The target is a protein containing a beta-ketoacyl synthase N-terminal domain. Its site comprises a beta strand and neighboring helices and loops.

Target sequence: MVWADQDALAVLATATVTGGDEPDRHRGASFYADPVAWLVADAVGAVFDAAGQSGKGTGTDVGVLAVSEYGTSHTMREVTAMRDRGRVSPLRFAGANPGSVAGLACIVHGLRGPSLMLSMPPPAARPTVALLARAWLTGGVCRRVVVSEHERGPAGHTVRTVVLTSAEARC

Starting sequence of the 79-residue minibinder: DRLTHSLPVKVYDGDVTLEEILEDAREELRPAVEFAKAVAEILRKAGFPVTVTEEVTILNTKDDDGNDKSRFVVNAVIQ

In silico complex, binder last:
């Protein structure tokens, strides 16, 4: 991941998590989210650990940009299959919202800064992500931006996450 | 290619009227739309021709105990 090519961005930490389209991580709650959303939330936690930081008490200082070409497509396929069998899953239908890929991490880690999910392949999203991260950091919207890029391969999901900050604190 | 800002899913007990849900949704939409417009302006200045749209979905369900629950999802979409 080559973020430092841009003069304004510095990488504070990185983390990578992997996983599959399984299993329910809820502990008796009526709360559901797509496997990719959970992996992004895990990766955000891991990158905070690597940076020696916590999401708690950060207020609006942390922005989140999540990138996934396929987003919540696993959950949408589940919803469709259940409906074809005459069943309705309102929890899974709500969990199929693509924005939850970024939003779940905010909920889990108590982040109240800006968040966006980009529905595109990570290589295609890089210029847009760099542009947005620079704008948020230089505009004072937040002081750190977490970027989480999801890829699906033969072995399952891979989520690569970085924490970005301004390379020049004043400029 | 879409950029989506989603608000957290809100759950309401069965005592909450539809009018109360719609008023809450209206208040949630205002800052989400302003956020999306700010993002869109950044993108337009960089030469990306984008528009902002609003997507609201309200789902009326029951929980595992049979209690009425209403959920809504608000998305500000940039494409």
């Amino acid at each position: 991941m080559v973020w430092a090519d841009q003069d304004a961005l510095a990488v504070l930490a990185t983390a990578t998590v992997t996983g599959g389209d399984e299993p329910d991580r809820h502990r008796g709650a009526s709360f559901y989210a797509d496997p990719v959303a959970w992996l992004v939330a895990d990766a955000v936690g891991a990158v905070f650990d690597a940076a020696g930081q916590s999401g708690k008490g950060t207020g609006t200082d942390v922005g989140v940009l999540a990138v996934s070409e396929y987003g919540t497509s696993h959950t949408m396929r589940e919803v469709t299959a259940m409906r074809d069998r005459g069943r309705v899953s309102p929890l899974r239908f709500a969990g199929a919202n693509p924005g939850s890929v970024a939003g779940l991490a905010c909920i889990v880690h108590g982040l109240r800064g800006p968040s966006l999910m980009l529905s595109m392949p990570p290589p295609a999203a890089r210029p847009t992500v760099a542009l947005l991260a620079r704008a948020w950091l230089t505009g004072g919207v937040c002081r750190r931006v977490v970027v989480s890029e999801h890829e699906r391969g033969p072995a399952g999901h891979t989520v690569r996450t970085v924490v970005l900050t301004s390379a020049e604190a004043r400029c | 290619d879409r950029l989506t800002h989603s608000l957290p899913v809100k759950v309401y007990d069965g005592d909450v009227t539809l009018e109360e849900i719609l008023e809450d949704a209206r208040e949630e939409l205002r800052p989400a739309v302003e956020f999306a417009k700010a993002v869109a302006e950044i993108l337009r200045k960089a030469g990306f021709p984008v528009t902002v749209t609003e997507e609201v979905t309200i789902l009326n369900t029951k929980d595992d105990d049979g209690n009425d629950k209403s959920r809504f999802v608000v998305n500000a979409v940039i494409q």

All structures and binding effects described here are computed, not measured. Each variant is compared with the parent sequence, the best design so far. The first parent is the starting design, which has no reliable placement on the target.

## Variant 1: A40P

A40P puts proline into binder helix 1. Is the predicted effect affinity-enhancing, affinity-reducing or neutral?

Affinity-reducing. The binder still lacks a reliable placement, so contacts offer no explanation, though proline commonly disrupts helices.

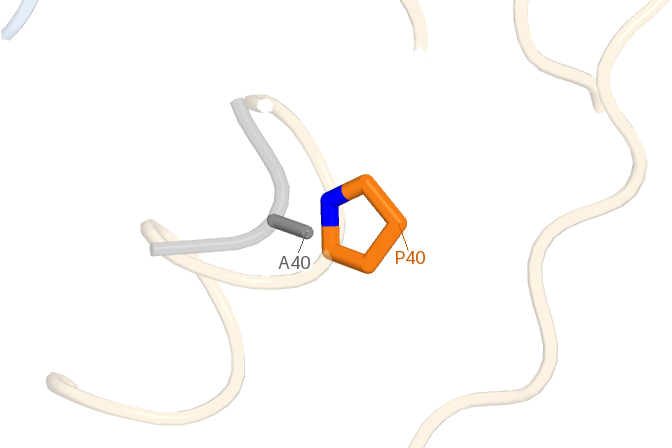
A40P is shown with the old side chain gray and the new one orange; target residues, blue in other close-ups, are too distant to appear. In every panel, a dashed line is a polar contact in that particular model; the description keeps to bonds found in a majority of the models.

## Variant 2: H5I

H5I replaces histidine with isoleucine in binder strand 1. Does the variant gain or lose predicted affinity?

It loses affinity. With neither version reliably placed, the cause is unclear.

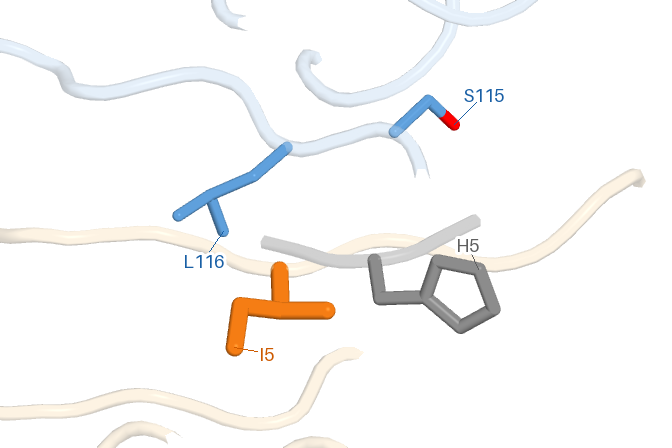
H5I is shown with target S115 and L116.

## Variant 3: T61Y

T61Y replaces threonine with tyrosine in binder strand 3. Where does predicted binding land relative to the parent sequence?

Far above it. The binder now has a well-defined placement, with Y61 against target V88 and P90. The broad ring plausibly anchors it on this nonpolar patch. T61Y is carried forward.

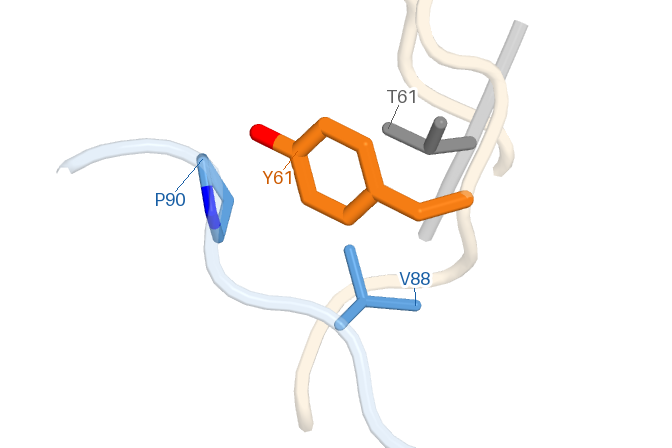
T61Y is shown with target V88 and P90, the old binder overlaid on the new pose.

## Variant 4: R71Y

R71, in binder strand 4, touches target P90 and F93 and hydrogen-bonds to the P90 backbone. Is predicted binding enhanced by R71Y?

No, it is diminished. Tyrosine touches both residues but makes no hydrogen bond, and its rigid ring may fit less comfortably here.

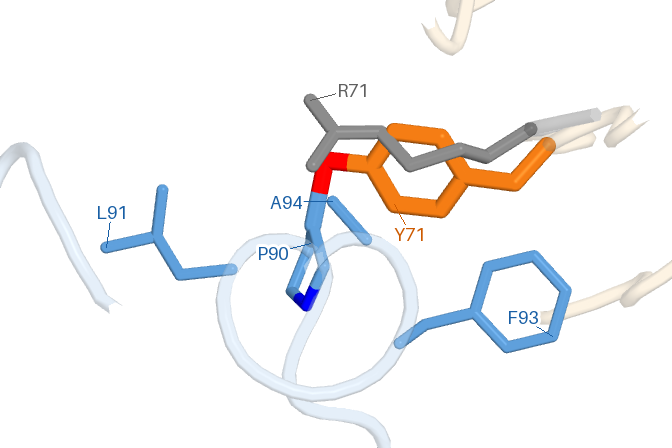
R71Y is shown with target P90, L91, F93 and A94.

## Variant 5: V73N

V73, in binder strand 4, rests against target F93 and N97. How should the predicted effect of V73N be classified?

Affinity-enhancing. Asparagine keeps both contacts and hydrogen-bonds to the F93 backbone, which valine's side chain cannot do. This may help seat the binder: its T4 now meets target G99, and its F35 and V39 meet L116, although its T57 leaves F93. V73N is kept.

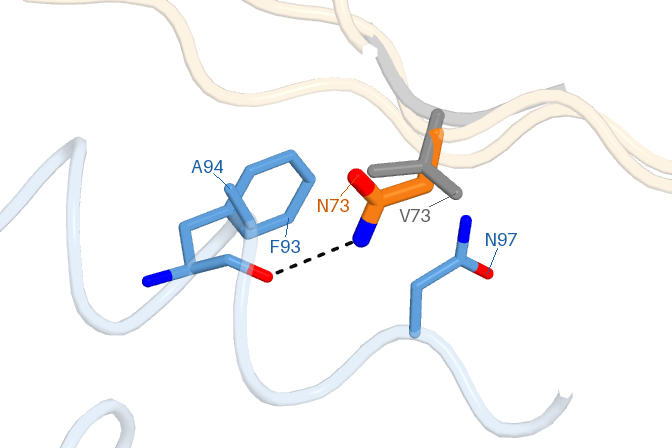
V73N is shown with target F93, A94 and N97.

## Variant 6: A46L

A46, in binder helix 1, contacts target L131. Is A46L expected to gain or lose affinity?

It loses a great deal. Leucine still touches L131, but binder I42 loses target L132 while binder T57 regains F93. The extra bulk probably displaces the helix.

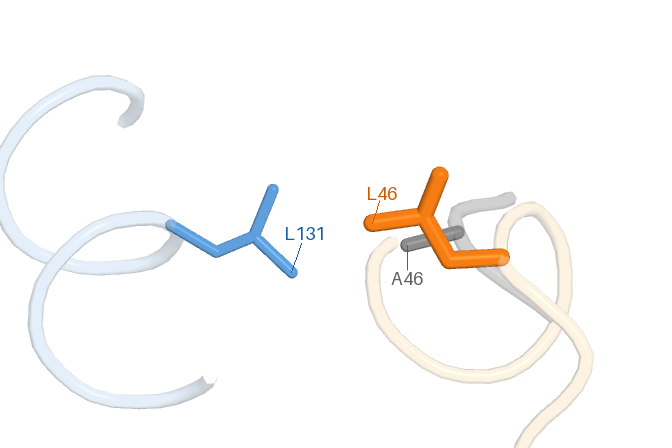
A46L is shown with target L131.

## Variant 7: S6Q

S6, in binder strand 1, lies against target G99 and hydrogen-bonds to its backbone and to N97. Where does S6Q fall in predicted binding?

Below the parent sequence. Glutamine touches N97, G99 and S100 and bonds to the S100 backbone, but loses both original bonds. Serine's short reach seems better matched to these partners.

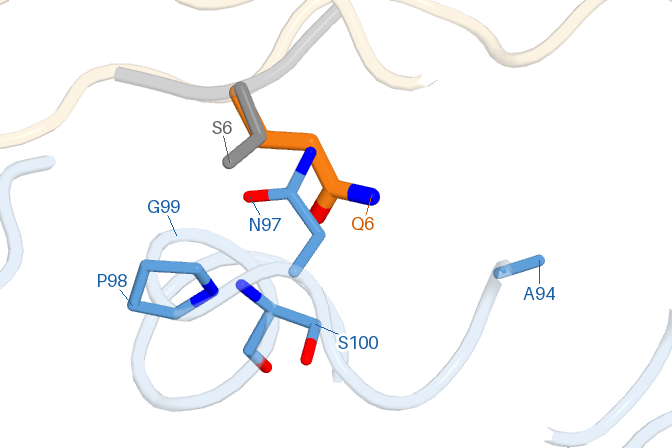
S6Q is shown with target N97, G99 and S100.

## Variant 8: L43E

L43, in binder helix 1, grazes target T128, L131 and L132. Does L43E enhance modelled binding?

No, it diminishes it sharply, and the binder can no longer be placed reliably. Burying a charge beside these leucines is probably costly.

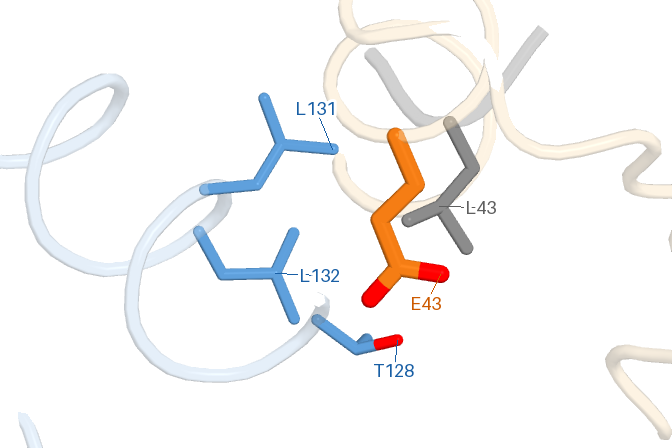
L43E is overlaid on the parent's pose beside target T128, L131 and L132.

## Variant 9: S6L

S6L replaces the binder serine that bonds to target N97 and G99. Is it predicted to enhance affinity, reduce it or be neutral?

It reduces affinity. Leucine touches N97, G99, S100 and G103 without hydrogen-bonding. As with glutamine, wider contact apparently fails to replace serine's bonds.

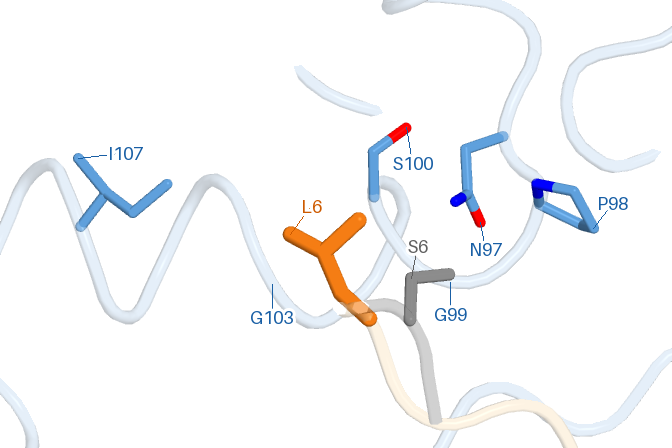
S6L is shown with target N97, G99, S100 and G103.

## Variant 10: R2Y

R2, in binder strand 1, shares a backbone hydrogen bond with target S119. Does predicted affinity rise or fall with R2Y?

It falls. Tyrosine touches S119 without that bond. Binder S6 also loses its bond to G99, and binder L59 its contact with P90, suggesting that the ring disturbs strand pairing.

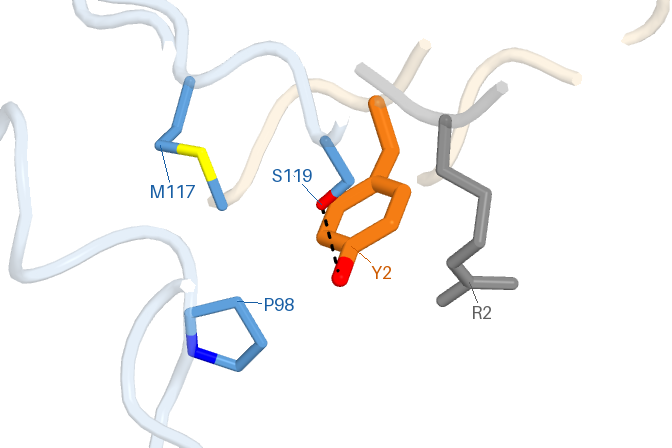
R2Y is shown with target P98, M117 and S119.

## Variant 11: L59V

L59, in binder strand 3, spans target V88, P90 and F93. Where is L59V predicted to land relative to the parent sequence?

Below it. Valine reaches only F93 and is probably too short to cover the patch. Binder F35 and V39 also lose target L116.

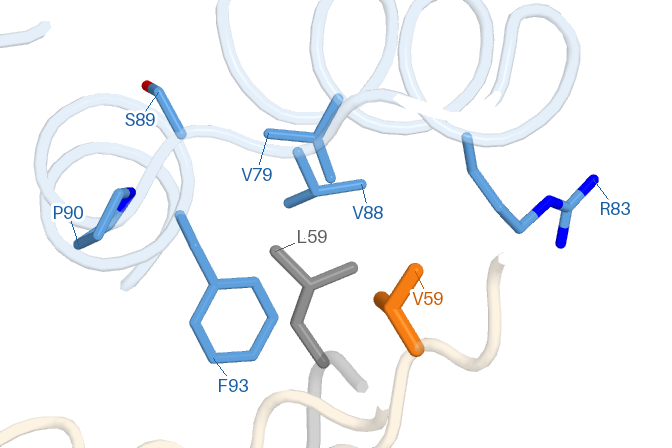
L59V is shown with target V88, P90 and F93.

## Variant 12: F35Y

F35, in binder helix 1, nestles against target P114, L116 and W136. Is computed binding enhanced by F35Y?

No, it is greatly diminished. Tyrosine keeps P114 but trades L116 and W136 for V141, and binder I42 loses L132. The added hydroxyl may force the ring out of its nonpolar seat.

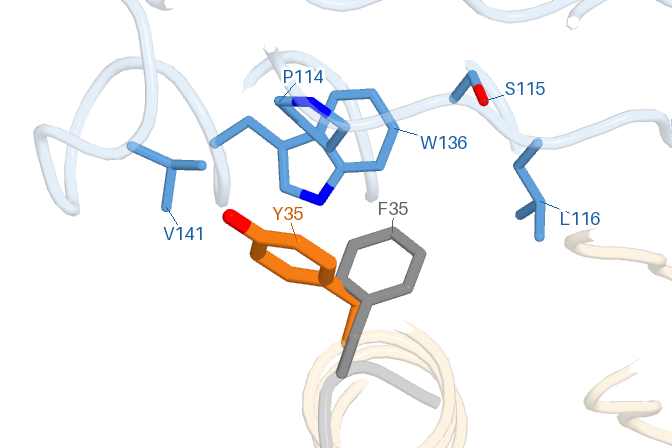
F35Y is shown with target P114, L116, W136 and V141.

## Variant 13: H5I and L7P

H5, in binder strand 1, hydrogen-bonds to the backbone of target S115, while L7, in the following loop, brushes target N97. How should the predicted effect of H5I with L7P be classified?

Affinity-reducing. I5 exchanges the bond for contact with target L116, and P7 has no lasting partner. Binder T4 and I42 lose G99 and L132 respectively, while binder T57 regains F93. The missing bond or proline's rigidity could be responsible, but their effects are not separated here.

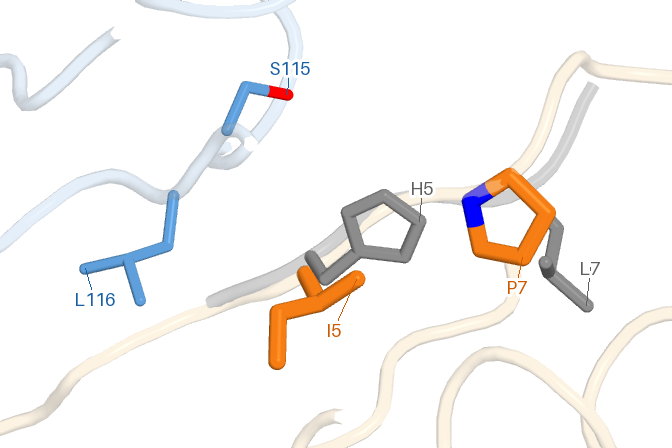
H5I and L7P are shown with target S115 and L116.

## Variant 14: F72V

F72, in binder strand 4, only skims target F93. Does F72V gain or lose predicted affinity?

It gains affinity. Valine also skims F93, while binder T57 picks up F93 and binder R71 loses its bond to P90. These contacts do not clearly explain the gain, though valine generally suits strands. F72V is carried forward.

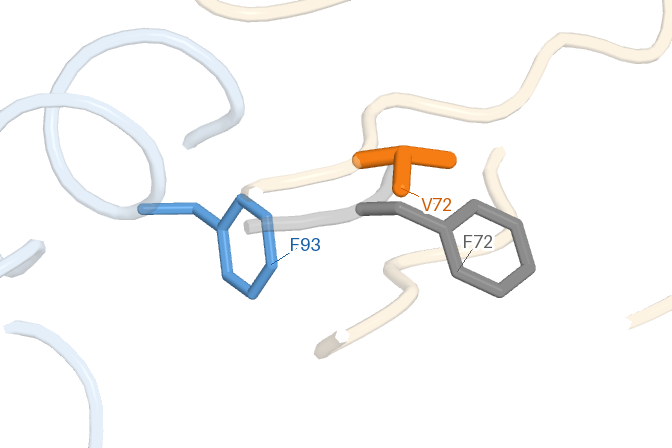
F72V is shown with target F93.

## Variant 15: R71I and V74R

In binder strand 4, R71 lies against target P90 and F93, while V74 has no consistent target partner. Where does predicted binding land with R71I and V74R together?

Above the parent sequence. I71 retains both contacts, and R74 grazes target N97. Binder H5 adds a bond to S115, and binder L43 and F48 settle against L132 and L131. Binder S6 loses its G99 bond, while binder T57 and L59 leave F93 and P90. The interface may fit better overall, but neither substitution can be credited alone. Both are kept.

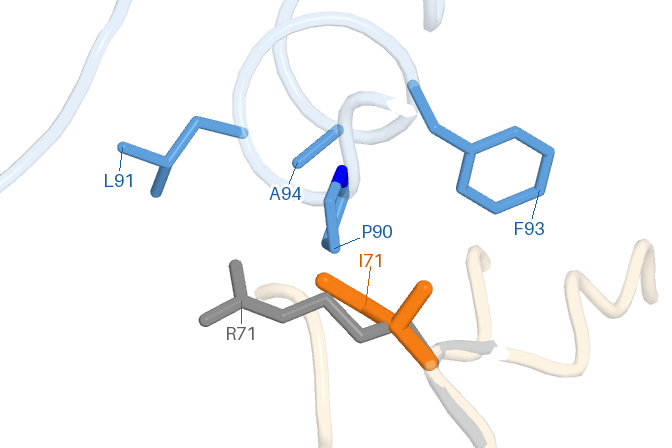
R71I is shown with target P90, L91, F93 and A94.

## What the predictions favor

The best design combines T61Y, R71I, F72V, N73 from V73N, and V74R. Its interface is confidently modelled, and its predicted binding is far better than the starting design's.

Final sequence: DRLTHSLPVKVYDGDVTLEEILEDAREELRPAVEFAKAVAEILRKAGFPVTVTEEVTILNYKDDDGNDKSIVNRNAVIQ

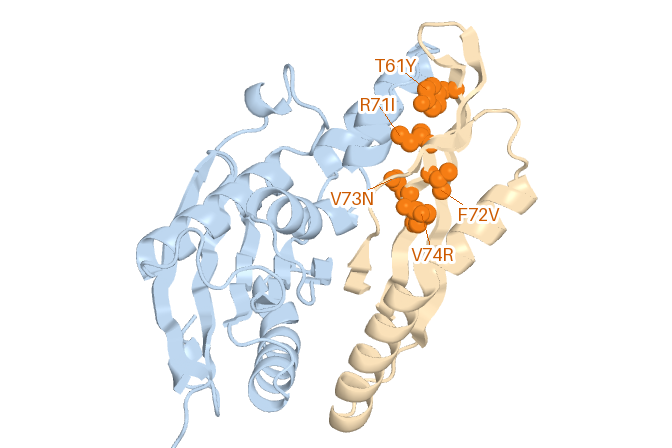
The final complex shows the target in pale blue, the binder in pale orange and the substituted side chains as orange spheres.

The predictions favor a binder strand paired with the target's, through backbone bonds from binder R2 and T4 to target S119 and M117. Polar side chains of suitable reach support it: binder H5 bonds to target S115, binder S6 and N75 to N97, and binder N73 to the F93 backbone.

Nonpolar packing carries the rest. The target's V88, P90 and F93 patch favors tyrosine at binder position 61 and leucine at 59, and accommodates isoleucine at 71. Binder helix 1 covers target L116, L131, L132 and W136, with phenylalanine at 35, aliphatic side chains at 39, 42 and 43, and a small residue at 46.

The predictions disfavor proline at binder position 40, negative charge at 43, bulk at 46, a shorter side chain at 59, longer ones at 6, isoleucine at 5, and tyrosine at 2, 35 or 71.